Tuning a minibinder against DNA polymerase III subunit chi

The target is DNA polymerase III subunit chi from Gammaproteobacteria: MTHVDFYVLDTTDETARLRAVCRLAQDVFSAARQLHIHTQDAPQTQRLDSLLWTFQDISFLPHAVAQTGTRTAPITLRHDYTPEAGIDVLINLAVEPPAFFSQFERVIEIVDEQPAVRKAGRTRYRFYRDRGYPLQHHPLNA

The starting binder has 66 residues: NILVTEIFILETRLEGLEEKLRELKEMLKNGEGSAFMLKEQIEDVKEQMKETKKKLKEVKEAYAAQ

Predicted starting complex, target first:
Amino acid sequence: MTHVDFYVLDTTDETARLRAVCRLAQDVFSAARQLHIHTQDAPQTQRLDSLLWTFQDISFLPHAVAQTGTRTAPITLRHDYTPEAGIDVLINLAVEPPAFFSQFERVIEIVDEQPAVRKAGRTRYRFYRDRGYPLQHHPLNA
Amino acid sequence: NILVTEIFILETRLEGLEEKLRELKEMLKNGEGSAFMLKEQIEDVKEQMKETKKKLKEVKEAYAAQ
Repeated sequence: MTHVDFYVLDTTDETARLRAVCRLAQDVFSAARQLHIHTQDAPQTQRLDSLLWTFQDISFLPHAVAQTGTRTAPITLRHDYTPEAGIDVLINLAVEPPAFFSQFERVIEIVDEQPAVRKAGRTRYRFYRDRGYPLQHHPLNA
Repeated sequence: NILVTEIFILETRLEGLEEKLRELKEMLKNGEGSAFMLKEQIEDVKEQMKETKKKLKEVKEAYAAQ
């Protein structure tokens, strides 16, 4: 059964939100779980890919932009892409829950104080709750 | 900030209650189902909205006082 975790940031800075994604990705990697990050669009994919590379000086977050038909890194990210089955955790950065969300054991949602992000987050929260998925919320520092 | 998170949850709950109220009122207007049961459900939703708005005001005041 898919479990959903909402992380709520006290920021309106998109870069701070994406850096928080990097910190969450590190936590998932440290727990030896495979992660896919579903991004909204190509610019967000490129920006997050760059941040994952430069996240720490001695970075040990092996990642790759997802490609059809390959299992590449323990962390993959992409927009407009359906990941293969067997990945443990999804981080969703898109407005809508991706159609494939229920194939993951855990879905991580990240919302902040940006009006559009906050509004879309409320809609996704109700989407999961109305369908009976286990749902938890956590504060997160920017 | 735990208060920002609480505000997010309360706003989400209130938004859901508002939607449910609109749906119940539309059902009553269209003669769908039991009018007695719909009116009871409408009053229950209104009471939950009142409680949620009160708590939301309290948490927002606490946040503003930080």

The binder's first helix lies across a site built from target strands (F6, V8, V111, H137, P139), loops (D10, E113) and a helix (R118, G121, R122, Y125, R126). All structures and binding outcomes here are computational estimates, and none has been measured. Mutations are always in the binder, and each mutant is compared with the parent sequence, meaning the best design so far.

Problem: Binder V4 rests against target D10 and E113, and binder I9 against target Y125 and H137. What does V4→H + I9→V do?

Solution: The mutant ranks worse and is set aside. It has no reliable modelled placement, so contacts cannot show which mutation is responsible.

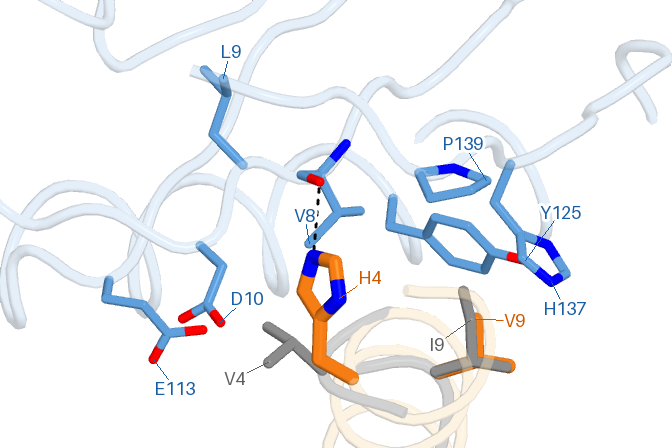
V4→H + I9→V, with old side chains gray, new ones orange, and target residues including D10, E113, Y125 and H137 blue. The close-ups each come from a single predicted structure, whose polar contacts are dashed; the text goes by what most predictions agree on, which may be fewer bonds.

Problem: Near the start of the first helix, binder T5 touches target V8, H137 and P139. How does T5→P fare?

Solution: It ranks better and becomes the parent sequence. Proline keeps those contacts and adds target H138. Binder V4 shifts from target E113 to V8, and binder N1 leaves target D10. Proline is often accepted where a helix begins, and its compact ring probably fits these strands well.

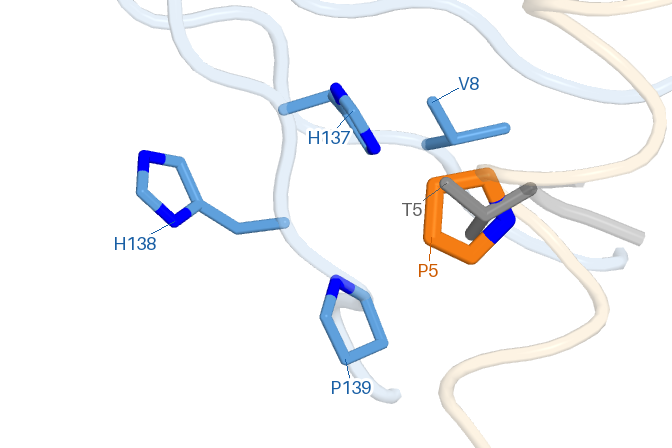
T5→P beside target V8, H137, H138 and P139.

Problem: Binder V4 now meets target V8 and D10, while binder T12 lies against target R122, Y125 and R126. What follows from V4→H + T12→A?

Solution: Binding is predicted to be weaker. Histidine touches target V8, L9 and D10 and hydrogen-bonds to E113, while alanine retains only R122. The packing lost at position 12 may contribute, but the pair does not separate the two effects.

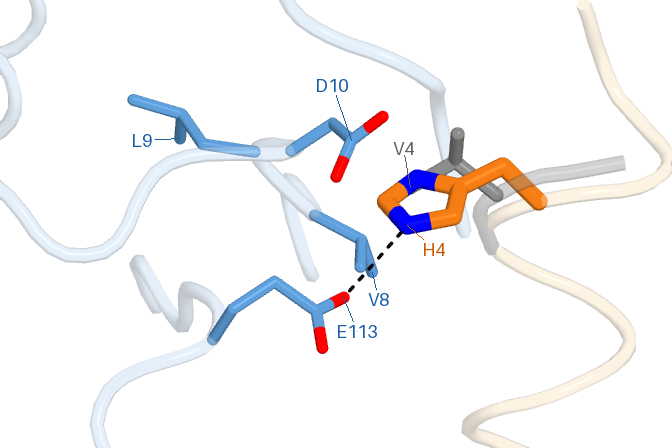
V4→H with target V8, L9, D10 and E113.

Problem: At the tip of the chain, binder N1 only grazes target P139. What is the effect of N1→S?

Solution: The ranking is about the same, and the parent sequence stays. Serine brushes the same proline just as lightly, suggesting that neither small polar residue contributes much.

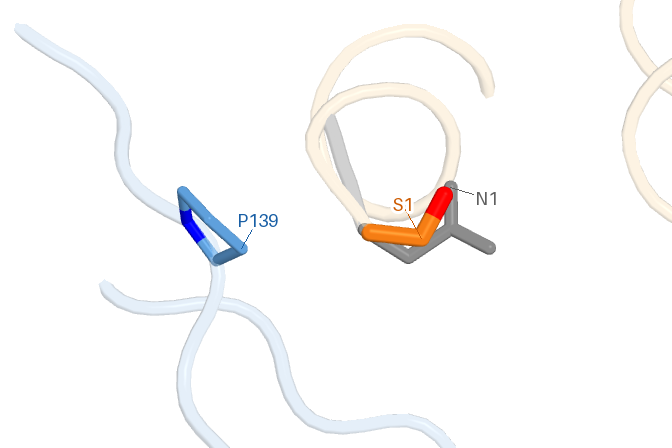
N1→S near target P139.

Problem: Binder P5 sits on the target strands, and binder F8 nestles among target F6, V8, V111, R118, G121, R122 and Y125. Binder E15 forms salt bridges with target R122 and R126, and Y63, on the binder's second helix, hydrogen-bonds to target D10. What happens with P5→A + F8→V + E15→R + Y63→F?

Solution: This mutant ranks far lower, with no dependable binding arrangement. Smaller side chains at 5 and 8, a positive charge facing arginines and a missing hydroxyl are all plausible costs, though none is isolated.

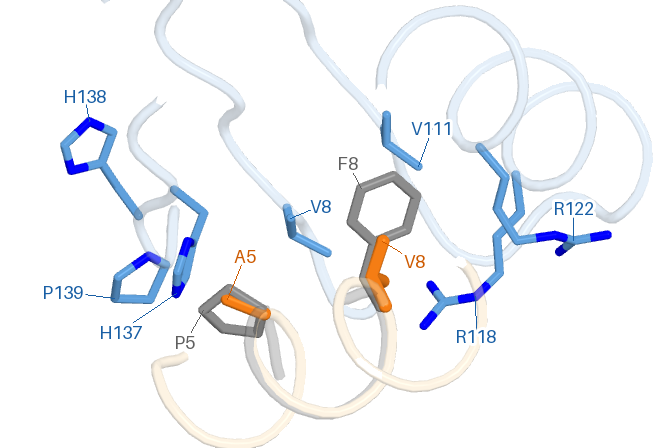
F8→V and P5→A laid onto the parent's pose, with target residues including V8, V111, R122 and H137.

Problem: Binder N1 skims target P139, binder V4 contacts target V8 and D10, and binder T12 contacts target R122, Y125 and R126. Where does N1→S + V4→H + T12→A rank?

Solution: It ranks far worse, and the model cannot place it with confidence. The drop exceeds that of V4→H + T12→A, although N1→S alone is neutral. The contacts do not explain the difference.

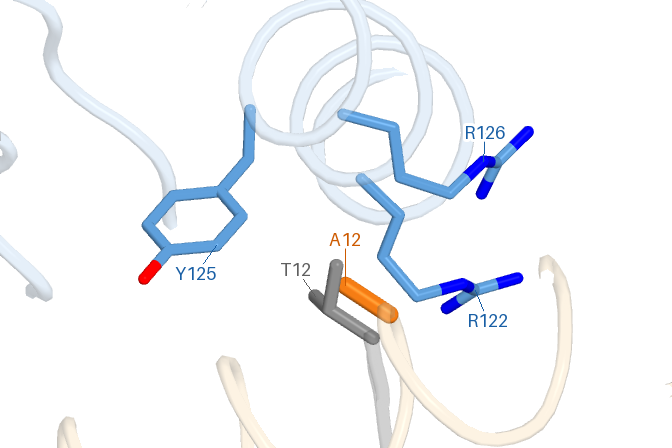
T12→A facing target R122, Y125 and R126.

Problem: With binder V4 still against target V8 and D10, what does V4→H do alone?

Solution: It is predicted to be very damaging, and no trustworthy complex emerges. Histidine is therefore enough to harm this parent sequence, perhaps because its polar ring is hard to seat with the rest of the helix as it stands.

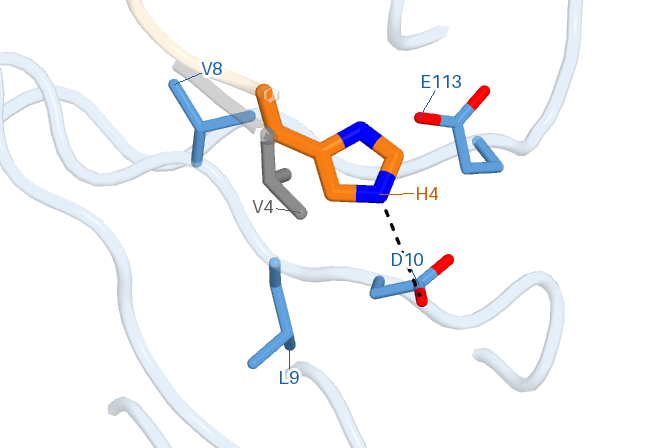
V4→H beside target V8, L9, D10 and E113.

Problem: Binder P5 lies on the target strands, and binder E11, E15 and E19 form salt bridges along target R118, R122 and R126. How does P5→E + E11→K + E15→R + E19→N compare?

Solution: The modelled interface deteriorates sharply, leaving the binder's position uncertain. Removing the acids and pointing positive charges at arginines probably turns attraction into repulsion, although losing proline may matter too.

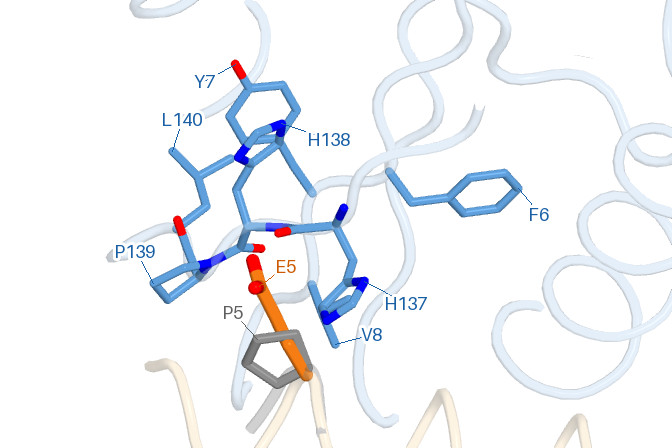
P5→E laid onto the parent's pose, with target residues including V8, H137, H138 and P139.

Problem: Binder E6 has no lasting target contact, binder I9 touches target Y125 and H137, and binder T12 touches target R122, Y125 and R126. What comes of E6→T + I9→V + T12→A?

Solution: The mutant ranks higher, and all three mutations are carried forward. Threonine lightly touches target H137, valine keeps both of isoleucine's partners, and alanine meets target R122 and Y125. Smaller side chains may let the helix settle more comfortably. Both I9→V and T12→A appear in earlier losing mutants, but always alongside V4→H, and no single mutation can be credited here.

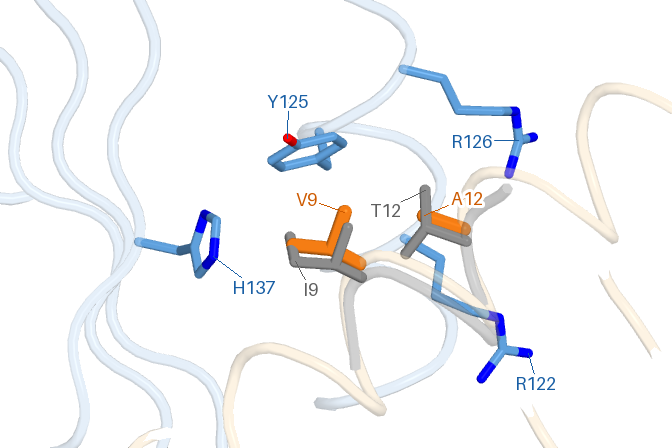
T12→A and I9→V with target R122, Y125, R126 and H137.

Problem: Binder P5 fits against target V8, H137, H138 and P139. What does P5→F do?

Solution: The mutant is predicted to bind much more weakly. Phenylalanine reaches only target V8 and H137. Binder V4, V9 and A12 lose target D10, H137 and Y125 respectively, although A12 gains a backbone hydrogen bond to target R126. The large ring seems to push the helix out of its seat.

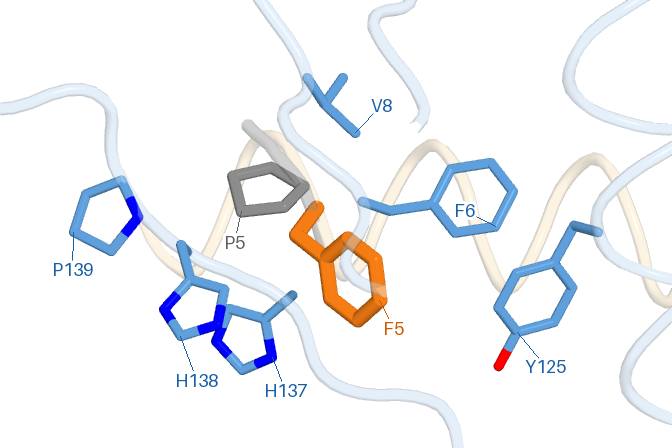
P5→F among target F6, V8, Y125, H137, H138 and P139.

Problem: Binder P5 has those same strand contacts, and binder A12 rests on target R122 and Y125. How does P5→S + A12→T fare?

Solution: It ranks far lower. Serine keeps proline's partners and hydrogen-bonds to target H137, while threonine regains target R126, so the contacts do not account for the fall. Proline's rigidity or alanine's small size may be worth more than the additions.

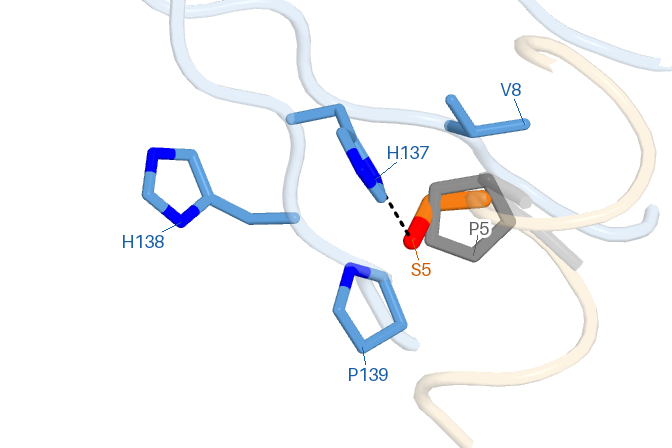
P5→S with target V8, H137, H138 and P139.

Problem: Binder F8 occupies the pocket between the target's strands and helix, and binder A12 sits a turn away on target R122 and Y125. What is expected of F8→W + A12→Q?

Solution: The pair is predicted to be severely damaging and yields no convincing placement. Both side chains grow, so crowding at either position is a reasonable guess.

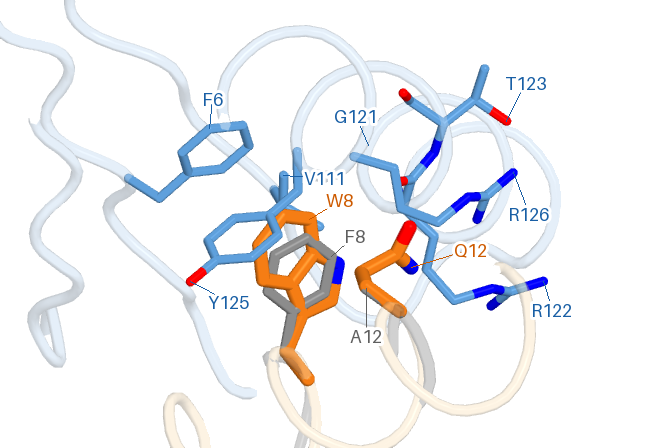
F8→W + A12→Q laid onto the parent's pose, with target residues including F6, V111, G121, R122 and Y125.

Problem: Binder F8 fills that pocket, and binder Y63 hydrogen-bonds to target D10. What happens with F8→N + Y63→F?

Solution: This mutant ranks far worse, and its binding geometry is unresolved. A small polar amide is probably a poor substitute for a ring in a largely nonpolar pocket, but the lost tyrosine hydroxyl could share the blame.

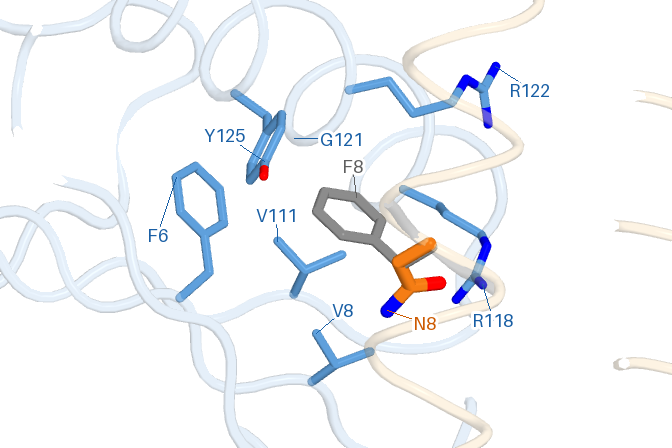
F8→N laid onto the parent's pose, with target residues including F6, V8, V111 and Y125.

Problem: Given the hydrogen bond from binder Y63 to target D10, what is the effect of Y63→R?

Solution: It is predicted to be tolerated, ranking about level, and is not adopted. Arginine forms a salt bridge with the same aspartate, apparently trading one polar interaction for another of similar value.

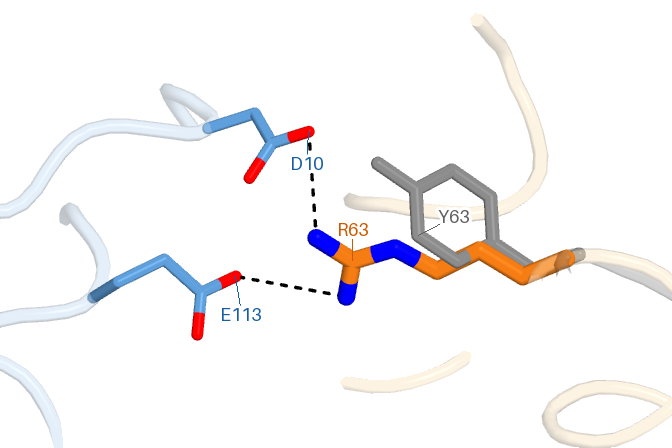
Y63→R near target D10 and E113.

Problem: Binder V4 lies against target V8 and D10. Where does V4→F rank?

Solution: It ranks about the same, so valine stays. Phenylalanine keeps both contacts and adds target L9 and E113. There appears to be room for a ring here, although the extra contact brings no clear gain.

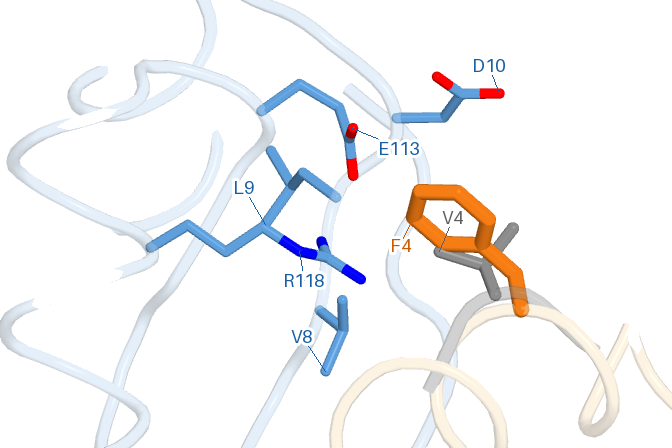
V4→F with target V8, L9, D10, E113 and R118.

Problem: Binder N1 brushes target P139, and E47, on the binder's second helix, has no persistent target contact. What does N1→S + E47→R do?

Solution: The pair is predicted to be advantageous and enters the parent sequence. Serine still only skims the target, and arginine finds no steady partner there, so contacts offer no explanation. The neutral result for N1→S hints at E47→R, but that result comes from a different parent.

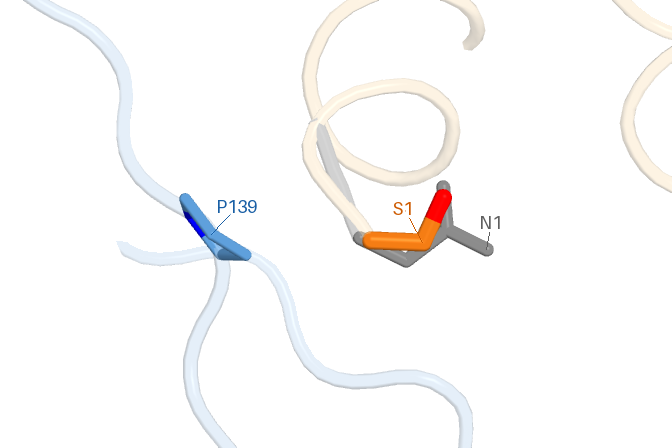
N1→S beside target P139.

Problem: Binder S1, I2 and I7 make glancing contacts, the first with target P139, the second with H137 and P139, and the third with R118. Binder F8 sits in its pocket. How does S1→L + I2→F + I7→Y + F8→A compare?

Solution: Predicted binding is far weaker, with no well-defined complex. Alanine presumably leaves the pocket empty, and larger residues at the edge either fail to compensate or add trouble of their own.

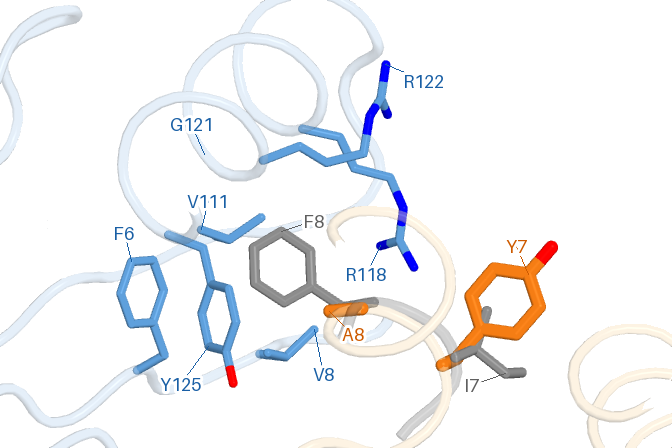
F8→A and I7→Y laid onto the parent's pose, with target residues including F6, V111, R118 and Y125.

Problem: Binder V4 touches target V8 and D10, and binder R13 lies near the similarly charged target R129. Binder L17 and K60, on the first and second helices, have no regular target partners. What follows from V4→H + R13→M + L17→H + K60→R?

Solution: The modelled interface improves, and all four mutations are kept. Binder H4 meets target V8, L9 and D10 and hydrogen-bonds to E113, while binder M13 lies against target R129. Target H137 gains packing from binder I2 and a hydrogen bond from binder T6, and the backbone of binder A12 hydrogen-bonds to target R126. Relief of repulsion at position 13 is a plausible cause, though untested alone. Histidine at 4, damaging earlier, may suit the altered helix or simply be carried by its companions.

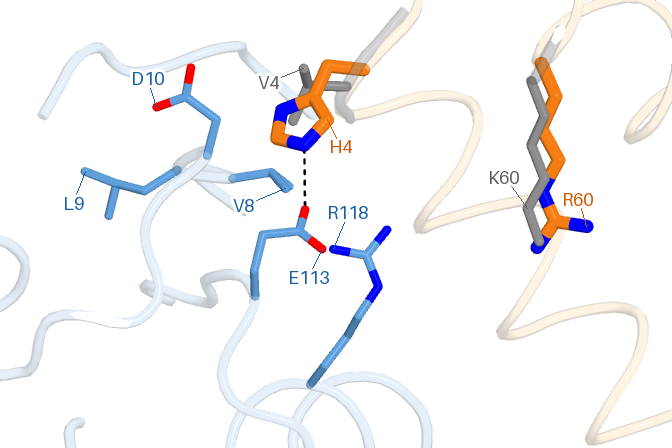
V4→H and K60→R with target V8, L9, D10, E113 and R118.

This last mutant is the best design overall and ranks far better than the start. It carries N1→S + V4→H + T5→P + E6→T + I9→V + T12→A + R13→M + L17→H + E47→R + K60→R, and its interface is predicted with confidence.

Its sequence is: SILHPTIFVLEAMLEGHEEKLRELKEMLKNGEGSAFMLKEQIEDVKRQMKETKKKLKEVREAYAAQ

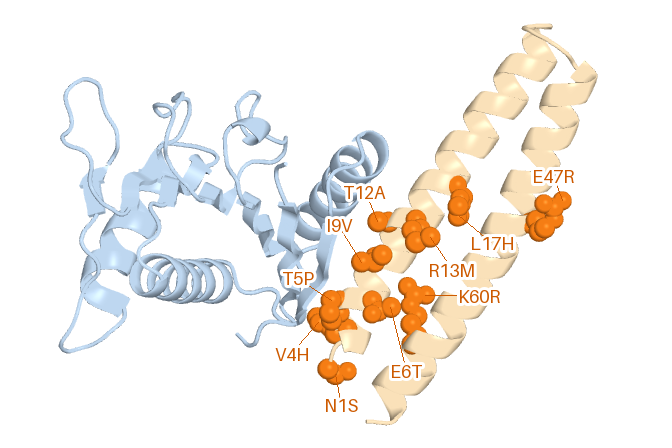
The whole final complex, with the target pale blue, the binder pale orange and side chains that differ from the start as orange spheres.

The predictions favor a binder helix with proline at position 5, against target V8 and H137 to P139, and phenylalanine at 8, in the pocket between the target's strands and helix. Single mutations support the proline. Every mutant that replaces the phenylalanine ranks far worse, though each also carries other changes.

Along the same helix, the favored designs combine small residues at 6, 9 and 12 with glutamates at 11, 15 and 19, which face target R118, K119, R122 and R126. The best also places uncharged methionine at 13, beside target R129. Binder position 63 can offer tyrosine or arginine to target D10, and position 4 accepts valine or phenylalanine, with histidine depending on context. The predictions argue against a bulky ring at 5 and, less directly, against resizing the side chain at 8 or pointing positive charges at the target's arginines.